The binder covered a surface made mostly of loops, with a few helical residues, on a DUF1643 domain-containing protein from Marivirga sp. Serine and threonine offered hydrogen bonds there, leucines and a tyrosine offered nonpolar surface, and several lysines supplied positive charge.

Target sequence: MNWIYHTDSSDKYRYTLGKTGNKTLFCVGVNPSQARPEQYDGTVSSVERIAIHNHFDAWVMINLYPQRATSPTLLHQKIQKKYHEENLEIIENLLEENDPVIWAAWGNLIDSRPYLKHCLSDIFNLSQFHDCQWLSAGNPLKSGHPKHPLYLKKTTELTSFDMEDYMERIIE

Starting minibinder, 76 residues: MLMTKEEIEALVKKAYNAMPPDLEGVEISPAFGEDLTIQITEIVEEYEDDGEEPDEDELKRYAQKLFSEFKEEQNQ

This is the structural model for those sequences.
């Protein structure tokens, strides 16, 4: 497998991190942290193990917002439209493959900034133009949000996630 | 839940208060502590779904790792 890795010139924004192959699982988190090619963090390690268990030979991390930060609390208070638009453009290009499969994996921290739900709405709209299948890990959190990958078991099964129903619930 | 919300908040506070002196000179907002409480709560829910008890020492180490990464981001 070869690495896919796309950042801005400052490396403060990471749009993609993954390994290429024949059957790709796209995993959506809130924002990137420190991981880079050959430098896994706990989230990336979990994503890789679960992708393999669910019969994907490739995976790509993408995010609602591309700013590197340890926590969404460190994200800009207001969205930086330039970087959001670049993120969407890169995601749209990734979704041009046949029948993309997307793992919803942002957890409760989507609530950390009001603009994160708007970022998700834009990504969901892109996915509807590309016949994407949405999955999630196990049962939703008590909040109704899909589980984040950290501390999930390697044997976690990814199952169909009803994004239309979910989007209706979180808009309110 | 196997840990109460108050127990999770206390664990996060203990991890925050145990930061190295250098990190204490960098103010960490209460909002960062709340995000970490949210993350730990989520991990505890996964333990509950699996029928397992949470490993509090592991959760404390995770919290301290995030505080250390926060400090490194401030220094860049």
């Amino acid at each position: 497998m070869n690495w896919i890795y796309h950042t801005d010139s400052s490396d403060k924004y990471r749009y993609t991190l993954g390994k290429t192959g024949n059957k790709t699982l796209f995993c959506v988190g809130v924002n990137p942290s420190q991981a880079r090619p050959e430098q896994y963090d706990g989230t990336v390690s979990s994503v890789e193990r679960i992708a393999i268990h669910n019969h994907f030979d490739a995976w790509v991390m993408i995010n609602l917002y591309p700013q590197r930060a340890t926590s969404p609390t460190l994200l800009h208070q207001k969205i930086q439209k330039k970087y959001h638009e670049e993120n969407l453009e890169i995601i749209e290009n990734l979704l041009e493959e046949n029948d993309p499969v997307i793992w919803a994996a942002w957890g409760n921290l989507i609530d950390s900034r009001p603009y994160l739900k708007h970022c998700l709405s834009d990504i969901f709209n892109l996915s509807q133009f590309h016949d994407c299948q949405w999955l999630s890990a196990g049962n939703p959190l008590k909040s109704g949000h899909p589980k984040h990958p950290l501390y999930l078991k390697k044997t976690t099964e990814l199952t169909s996630f009803d994004m239309e129903d979910y989007m209706e619930r979180i808009i309110e | 839940m196997l840990m109460t919300k108050e127990e999770i908040e206390a664990l996060v506070k203990k991890a925050y208060n145990a930061m190295p002196p250098d990190l204490e000179g960098v103010e960490i907002s209460p909002a960062f502590g709340e995000d970490l409480t949210i993350q730990i709560t989520e991990i505890v829910e996964e333990y509950e779904d699996d029928g397992e008890e949470p490993d509090e020492d592991e959760l404390k180490r995770y919290a301290q790792k995030l505080f250390s990464e926060f400090k490194e981001e401030q220094n860049q």

The binder met this surface mainly through its second and third helices. All structures and effects were computed rather than measured, with each effect obtained by comparing how a structure prediction model rated the interfaces.

Round 1 changed K to Q at position 13, which had no stable target contact, and E to N at position 46, which formed a salt bridge with target K147 and touched L152. The variant ranked far better, and both mutations were kept. Binder N46 rested against the same two residues without the bridge, Q13 made no stable contact, and E48 lost its bridge to target K142. A shorter, neutral amide may fit better here, though it was not tested alone.

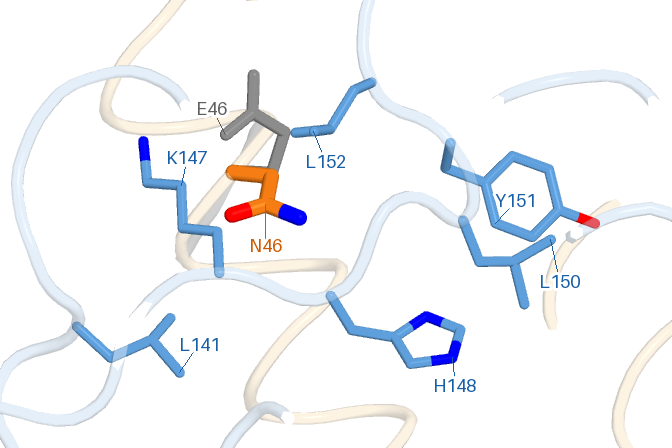
E to N at position 46 near target K147 and L152, with the old side chain gray, the new one orange and target residues blue. In every panel, a dashed line is a polar contact in that particular model; the discussion ignores those that don't recur across predictions.

Round 2 made three mutations in helix 2: A to G at position 31, D to V at 35 and E to L at 42. The old residues hydrogen-bonded, respectively, to target T73, to S71 and T73, and to the backbone of N108 and H148. The combination was predicted to be severely damaging, and the binder could not be placed reliably. Valine and leucine cannot make side-chain hydrogen bonds, and glycine may have loosened the helix.

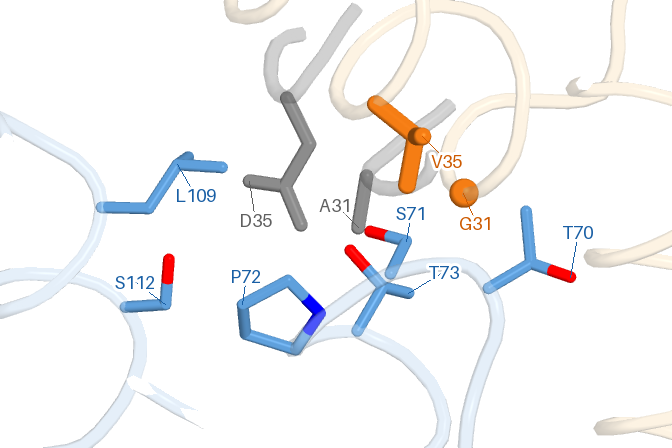
D to V at position 35 and A to G at 31, overlaid on the earlier pose near target S71 and T73.

Round 3 changed E to L at position 45, which touched target L141 and bonded to the K142 backbone, and D to N at 49, the salt-bridge partner of target K147. This gave a much poorer predicted binder with no dependable pose. Removing two acids beside lysines plausibly cost electrostatic attraction.

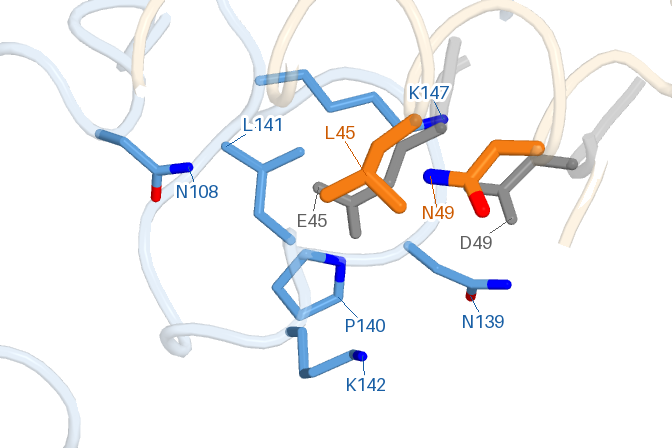
E to L at position 45 and D to N at 49, near target K142 and K147.

Round 4 moved to helix 3, with E to D at position 58 and E to R at 73. The first glutamate hydrogen-bonded to target Y151, the second to Q34 and T70. The design ranked far worse, and its placement was uncertain. Aspartate's shorter reach or arginine's bulk and opposite charge could have been responsible.

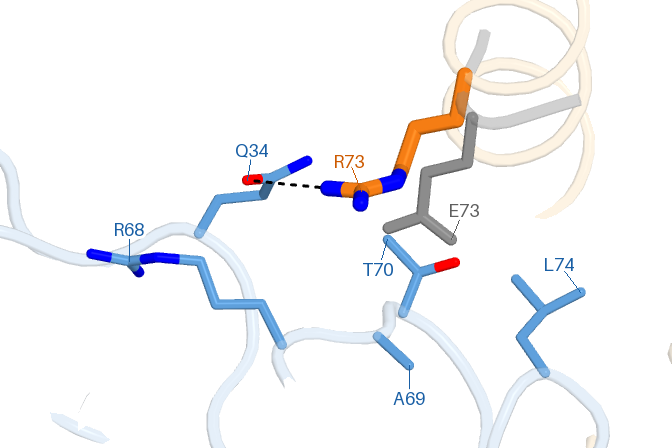
E to R at position 73, near target Q34, R68 and T70.

Round 5 combined Q to R at position 39, which lay against target L109, with L to K at 66, which lay against target T70. Predicted to be advantageous, the pair joined the best design so far. Binder R39 reached target H148 as well as L109, and binder K66 added hydrogen bonds to target T70, although a few bonds elsewhere were lost. Both long side chains can pack with their stems while offering polar tips, which may explain the gain.

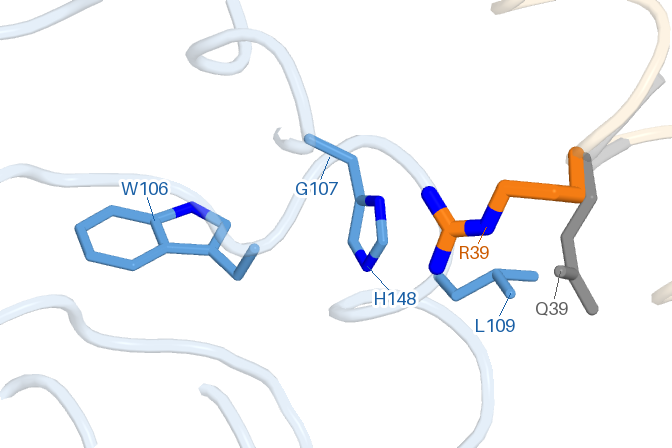
Q to R at position 39, near target L109 and H148.

Round 6 changed D to N at position 35, which bonded to target S71 and the T73 backbone, and R back to Q at 39, which touched target L109 and H148. The result ranked worse. Binder N35 bonded to target S71 and S112 but not the T73 backbone, and binder Q39 fell short of target H148. Either loss could have mattered.

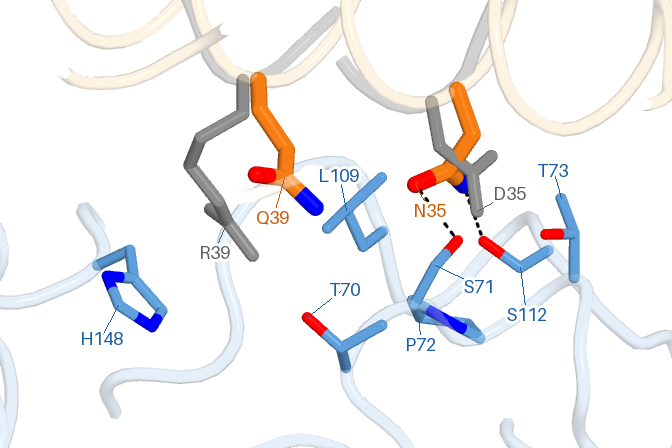
D to N at position 35 and R to Q at 39, near target S71, T73 and H148.

Round 7 replaced that same hydrogen-bonding aspartate alone, D to F at position 35. The ranking hardly moved, so aspartate stayed. The ring lay across target S71, P72, T73 and L109, suggesting that broader packing made up for the missing hydrogen bonds.

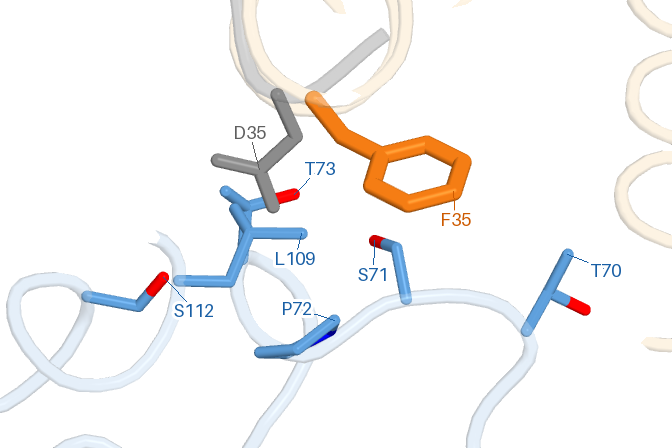
D to F at position 35, near target S71, P72, T73 and L109.

Round 8 reversed two charges: E to R at position 42, which bonded to target N108 and touched G107 and L141, and D to R at 50, which touched target K153. The variant was a far poorer predicted binder, without a reliable pose. Arginine may have crowded the site around target N108 or been repelled by nearby lysines.

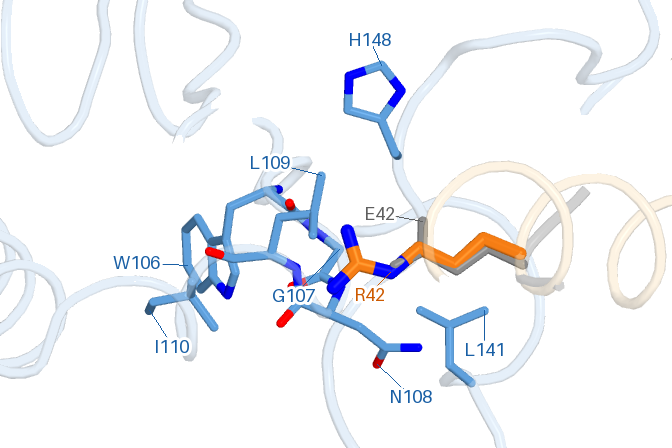
E to R at position 42, overlaid on the earlier pose near target N108 and L141.

Round 9 changed E to L at position 58, which leaned on target Y151. It ranked better and was carried forward. Leucine touched the same tyrosine, and a nonpolar side chain probably suits that ring better than a carboxylate does.

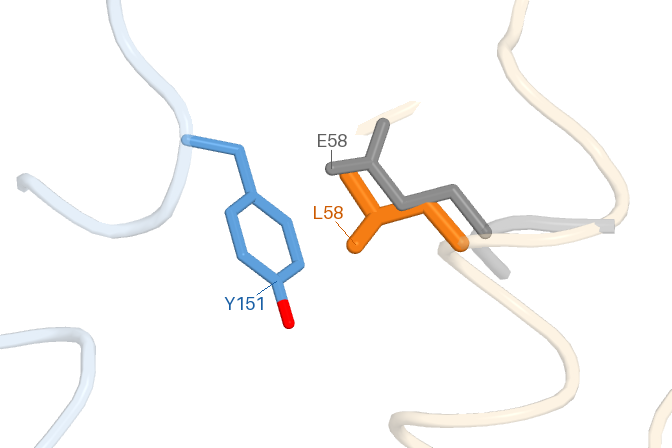
E to L at position 58, beside target Y151.

Round 10 brought P to S at position 20, D to F at 35 and F to L at 70. The proline had no lasting contact, the aspartate bonded to target S71, T73 and S112, and the phenylalanine touched target L74. This was a better predicted binder and became the best design so far. Binder F35 again covered target S71 through T73 and L109, while binder L70 only grazed the surface and S20 stayed clear. Binder F32 now reached target L74, and binder E69 bonded to target S33. Since F35 alone had been neutral earlier, the gain may have depended on the other changes.

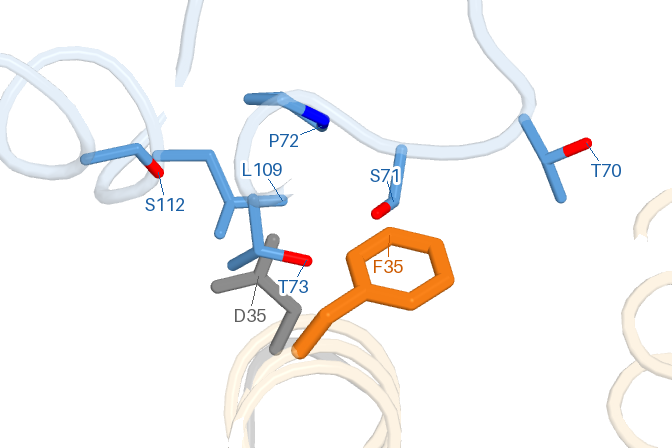
D to F at position 35, near target P72, T73 and L109.

Round 11 paired Y to W at position 47, which lacked a stable contact, with E to Q at 73, which touched target A69 and bonded to the side chain and backbone of T70. The pair was predicted to be tolerated, without gain, and was not kept. Binder W47 merely brushed target Y151, and binder Q73 retained only the backbone bond.

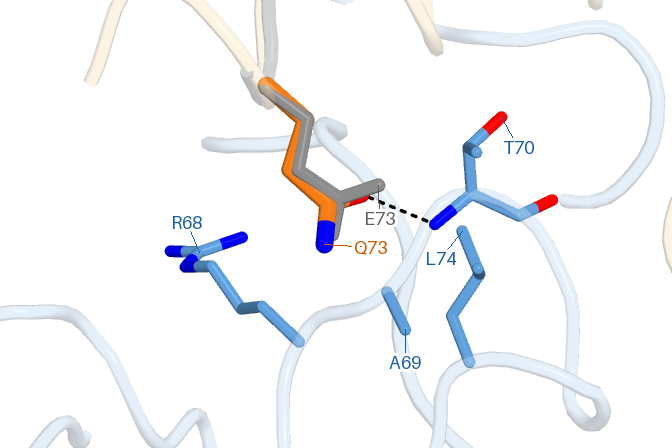
E to Q at position 73, near target A69 and T70.

Round 12 again made E to Q at position 73, beside target A69 and T70, now with Q to L at 74, which had no regular partner. The design ranked about the same and was set aside. Binder Q73 held the backbone of target T70, and the new leucine found no lasting contact.

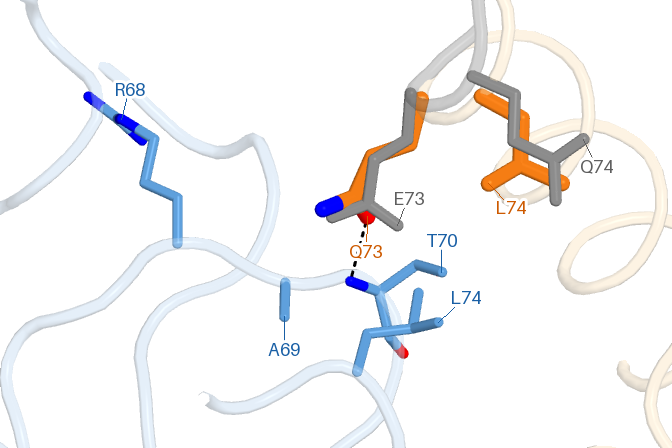
E to Q at position 73 and Q to L at 74, near target A69 and T70.

Round 13 isolated E to Q at position 73, removing the acid that bonded to target T70. It too was predicted to be neutral, and glutamate stayed. As in the previous two rounds, binder K66 and E69 gained hydrogen bonds to target T70, perhaps offsetting the one lost.

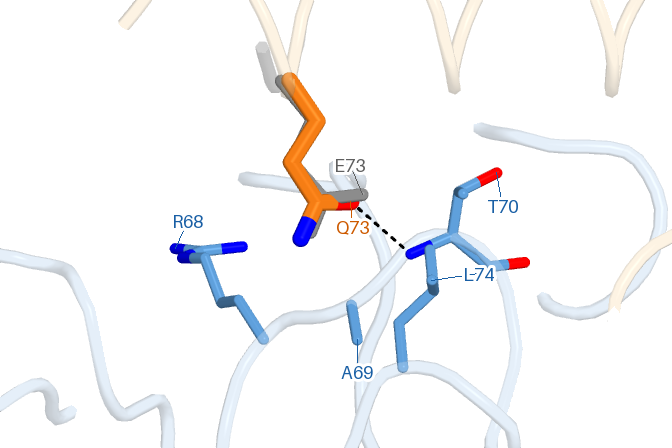
E to Q at position 73, near target R68, A69, T70 and L74.

Round 14 changed E to Q at position 45, Y to R at 62 and E to M at 72. These had contacted, respectively, target L141 and K142, L150 and Y151, and, faintly, Q34. The set was predicted to be damaging. Binder Q45 bonded to the backbone of target P140 and K142 but stopped packing against that lysine. Binder R62 kept the tyrosine's partners, and M72 had none. Losing the charge at 45 or the ring at 62 was the likely cost.

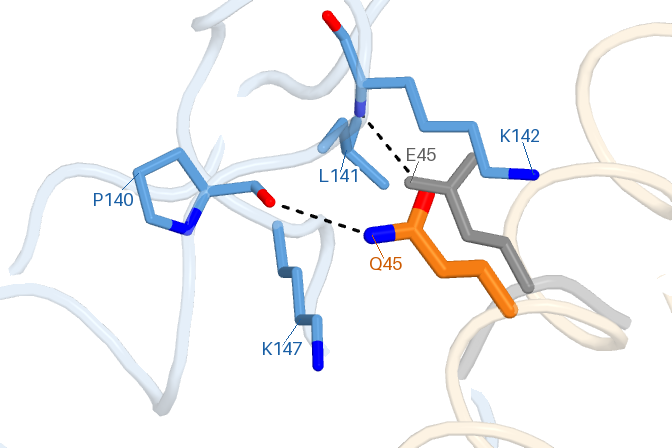
E to Q at position 45, near target P140, L141 and K142.

Round 15 tested Q to L at position 74 alone, where glutamine made no consistent contact. The ranking was essentially unchanged, and the mutation was not adopted. Leucine also stayed off the target, which probably explains the indifference.

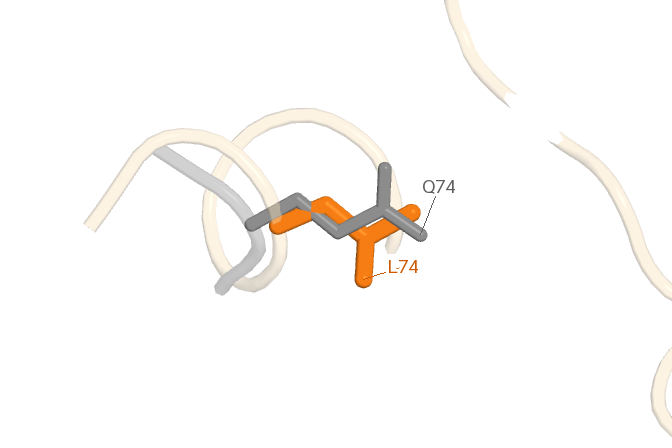
Q to L at position 74, with no target residue close enough to draw.

Round 16 changed E to Y at position 56, another residue without a stable partner. It was predicted to be tolerated but brought no advantage, so glutamate remained. The ring made no lasting contact, presumably lying too far from the target.

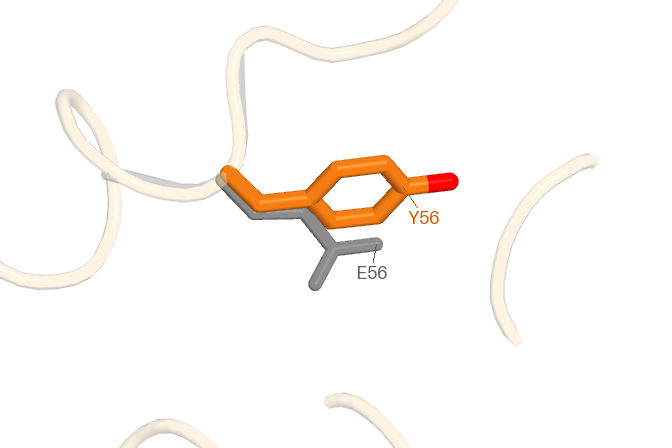
E to Y at position 56, with no target residue in drawing range.

Round 17 combined E to V at position 42, which bonded to the backbone of target N108 and touched L141, with Y to F at 62, which rested on target L150 and Y151. The variant ranked far worse and had no trustworthy pose. Valine cannot replace the glutamate's hydrogen bond and is poorly suited to helices, though the missing tyrosine hydroxyl may also have contributed.

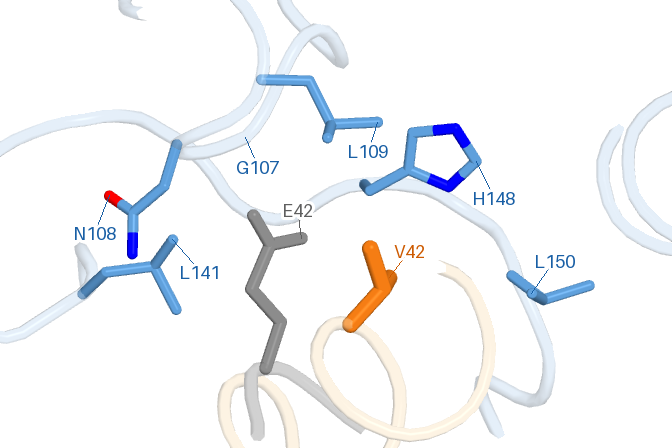
E to V at position 42, near target N108, L141 and H148.

The best design overall came from round 10 and ranked far better than the start, with a confidently predicted interface. It carried the new residues Q13, S20, F35, R39, N46, L58, K66 and L70.

Final sequence: MLMTKEEIEALVQKAYNAMSPDLEGVEISPAFGEFLTIRITEIVENYEDDGEEPDEDLLKRYAQKKFSELKEEQNQ

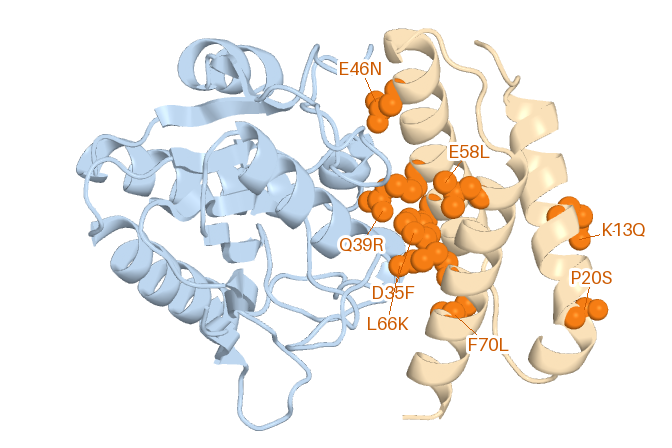
The final complex, with the target pale blue, the binder pale orange and side chains that differ from the start as orange spheres.

For this target, the predictions favored a binder combining nonpolar packing with well-placed polar groups. On helix 2, F32, F35, I38 and the long R39 covered the target's T70 to L74 stretch, L109 and H148, although aspartate served about as well at 35. Binder I43, L58, L59 and Y62 gathered around target Y151, and leucine at 58 was the only improvement traced to a single mutation. The preferred polar groups were glutamate at 42 for the backbone of target N108, acids at 45, 49, 50 and 52 facing the target's lysines, and a small neutral amide at 46. Target T70 took hydrogen bonds from binder positions 66, 69 and 73, the last accepting either glutamate or glutamine.

The predictions disfavored nonpolar or positive residues at 42, removal of the acids at 45, 49 and 50, and arginine at 62 or 73, though each warning rests on combined mutations. Adding hydrophobic side chains away from the interface, at 56 or 74, brought no predicted benefit.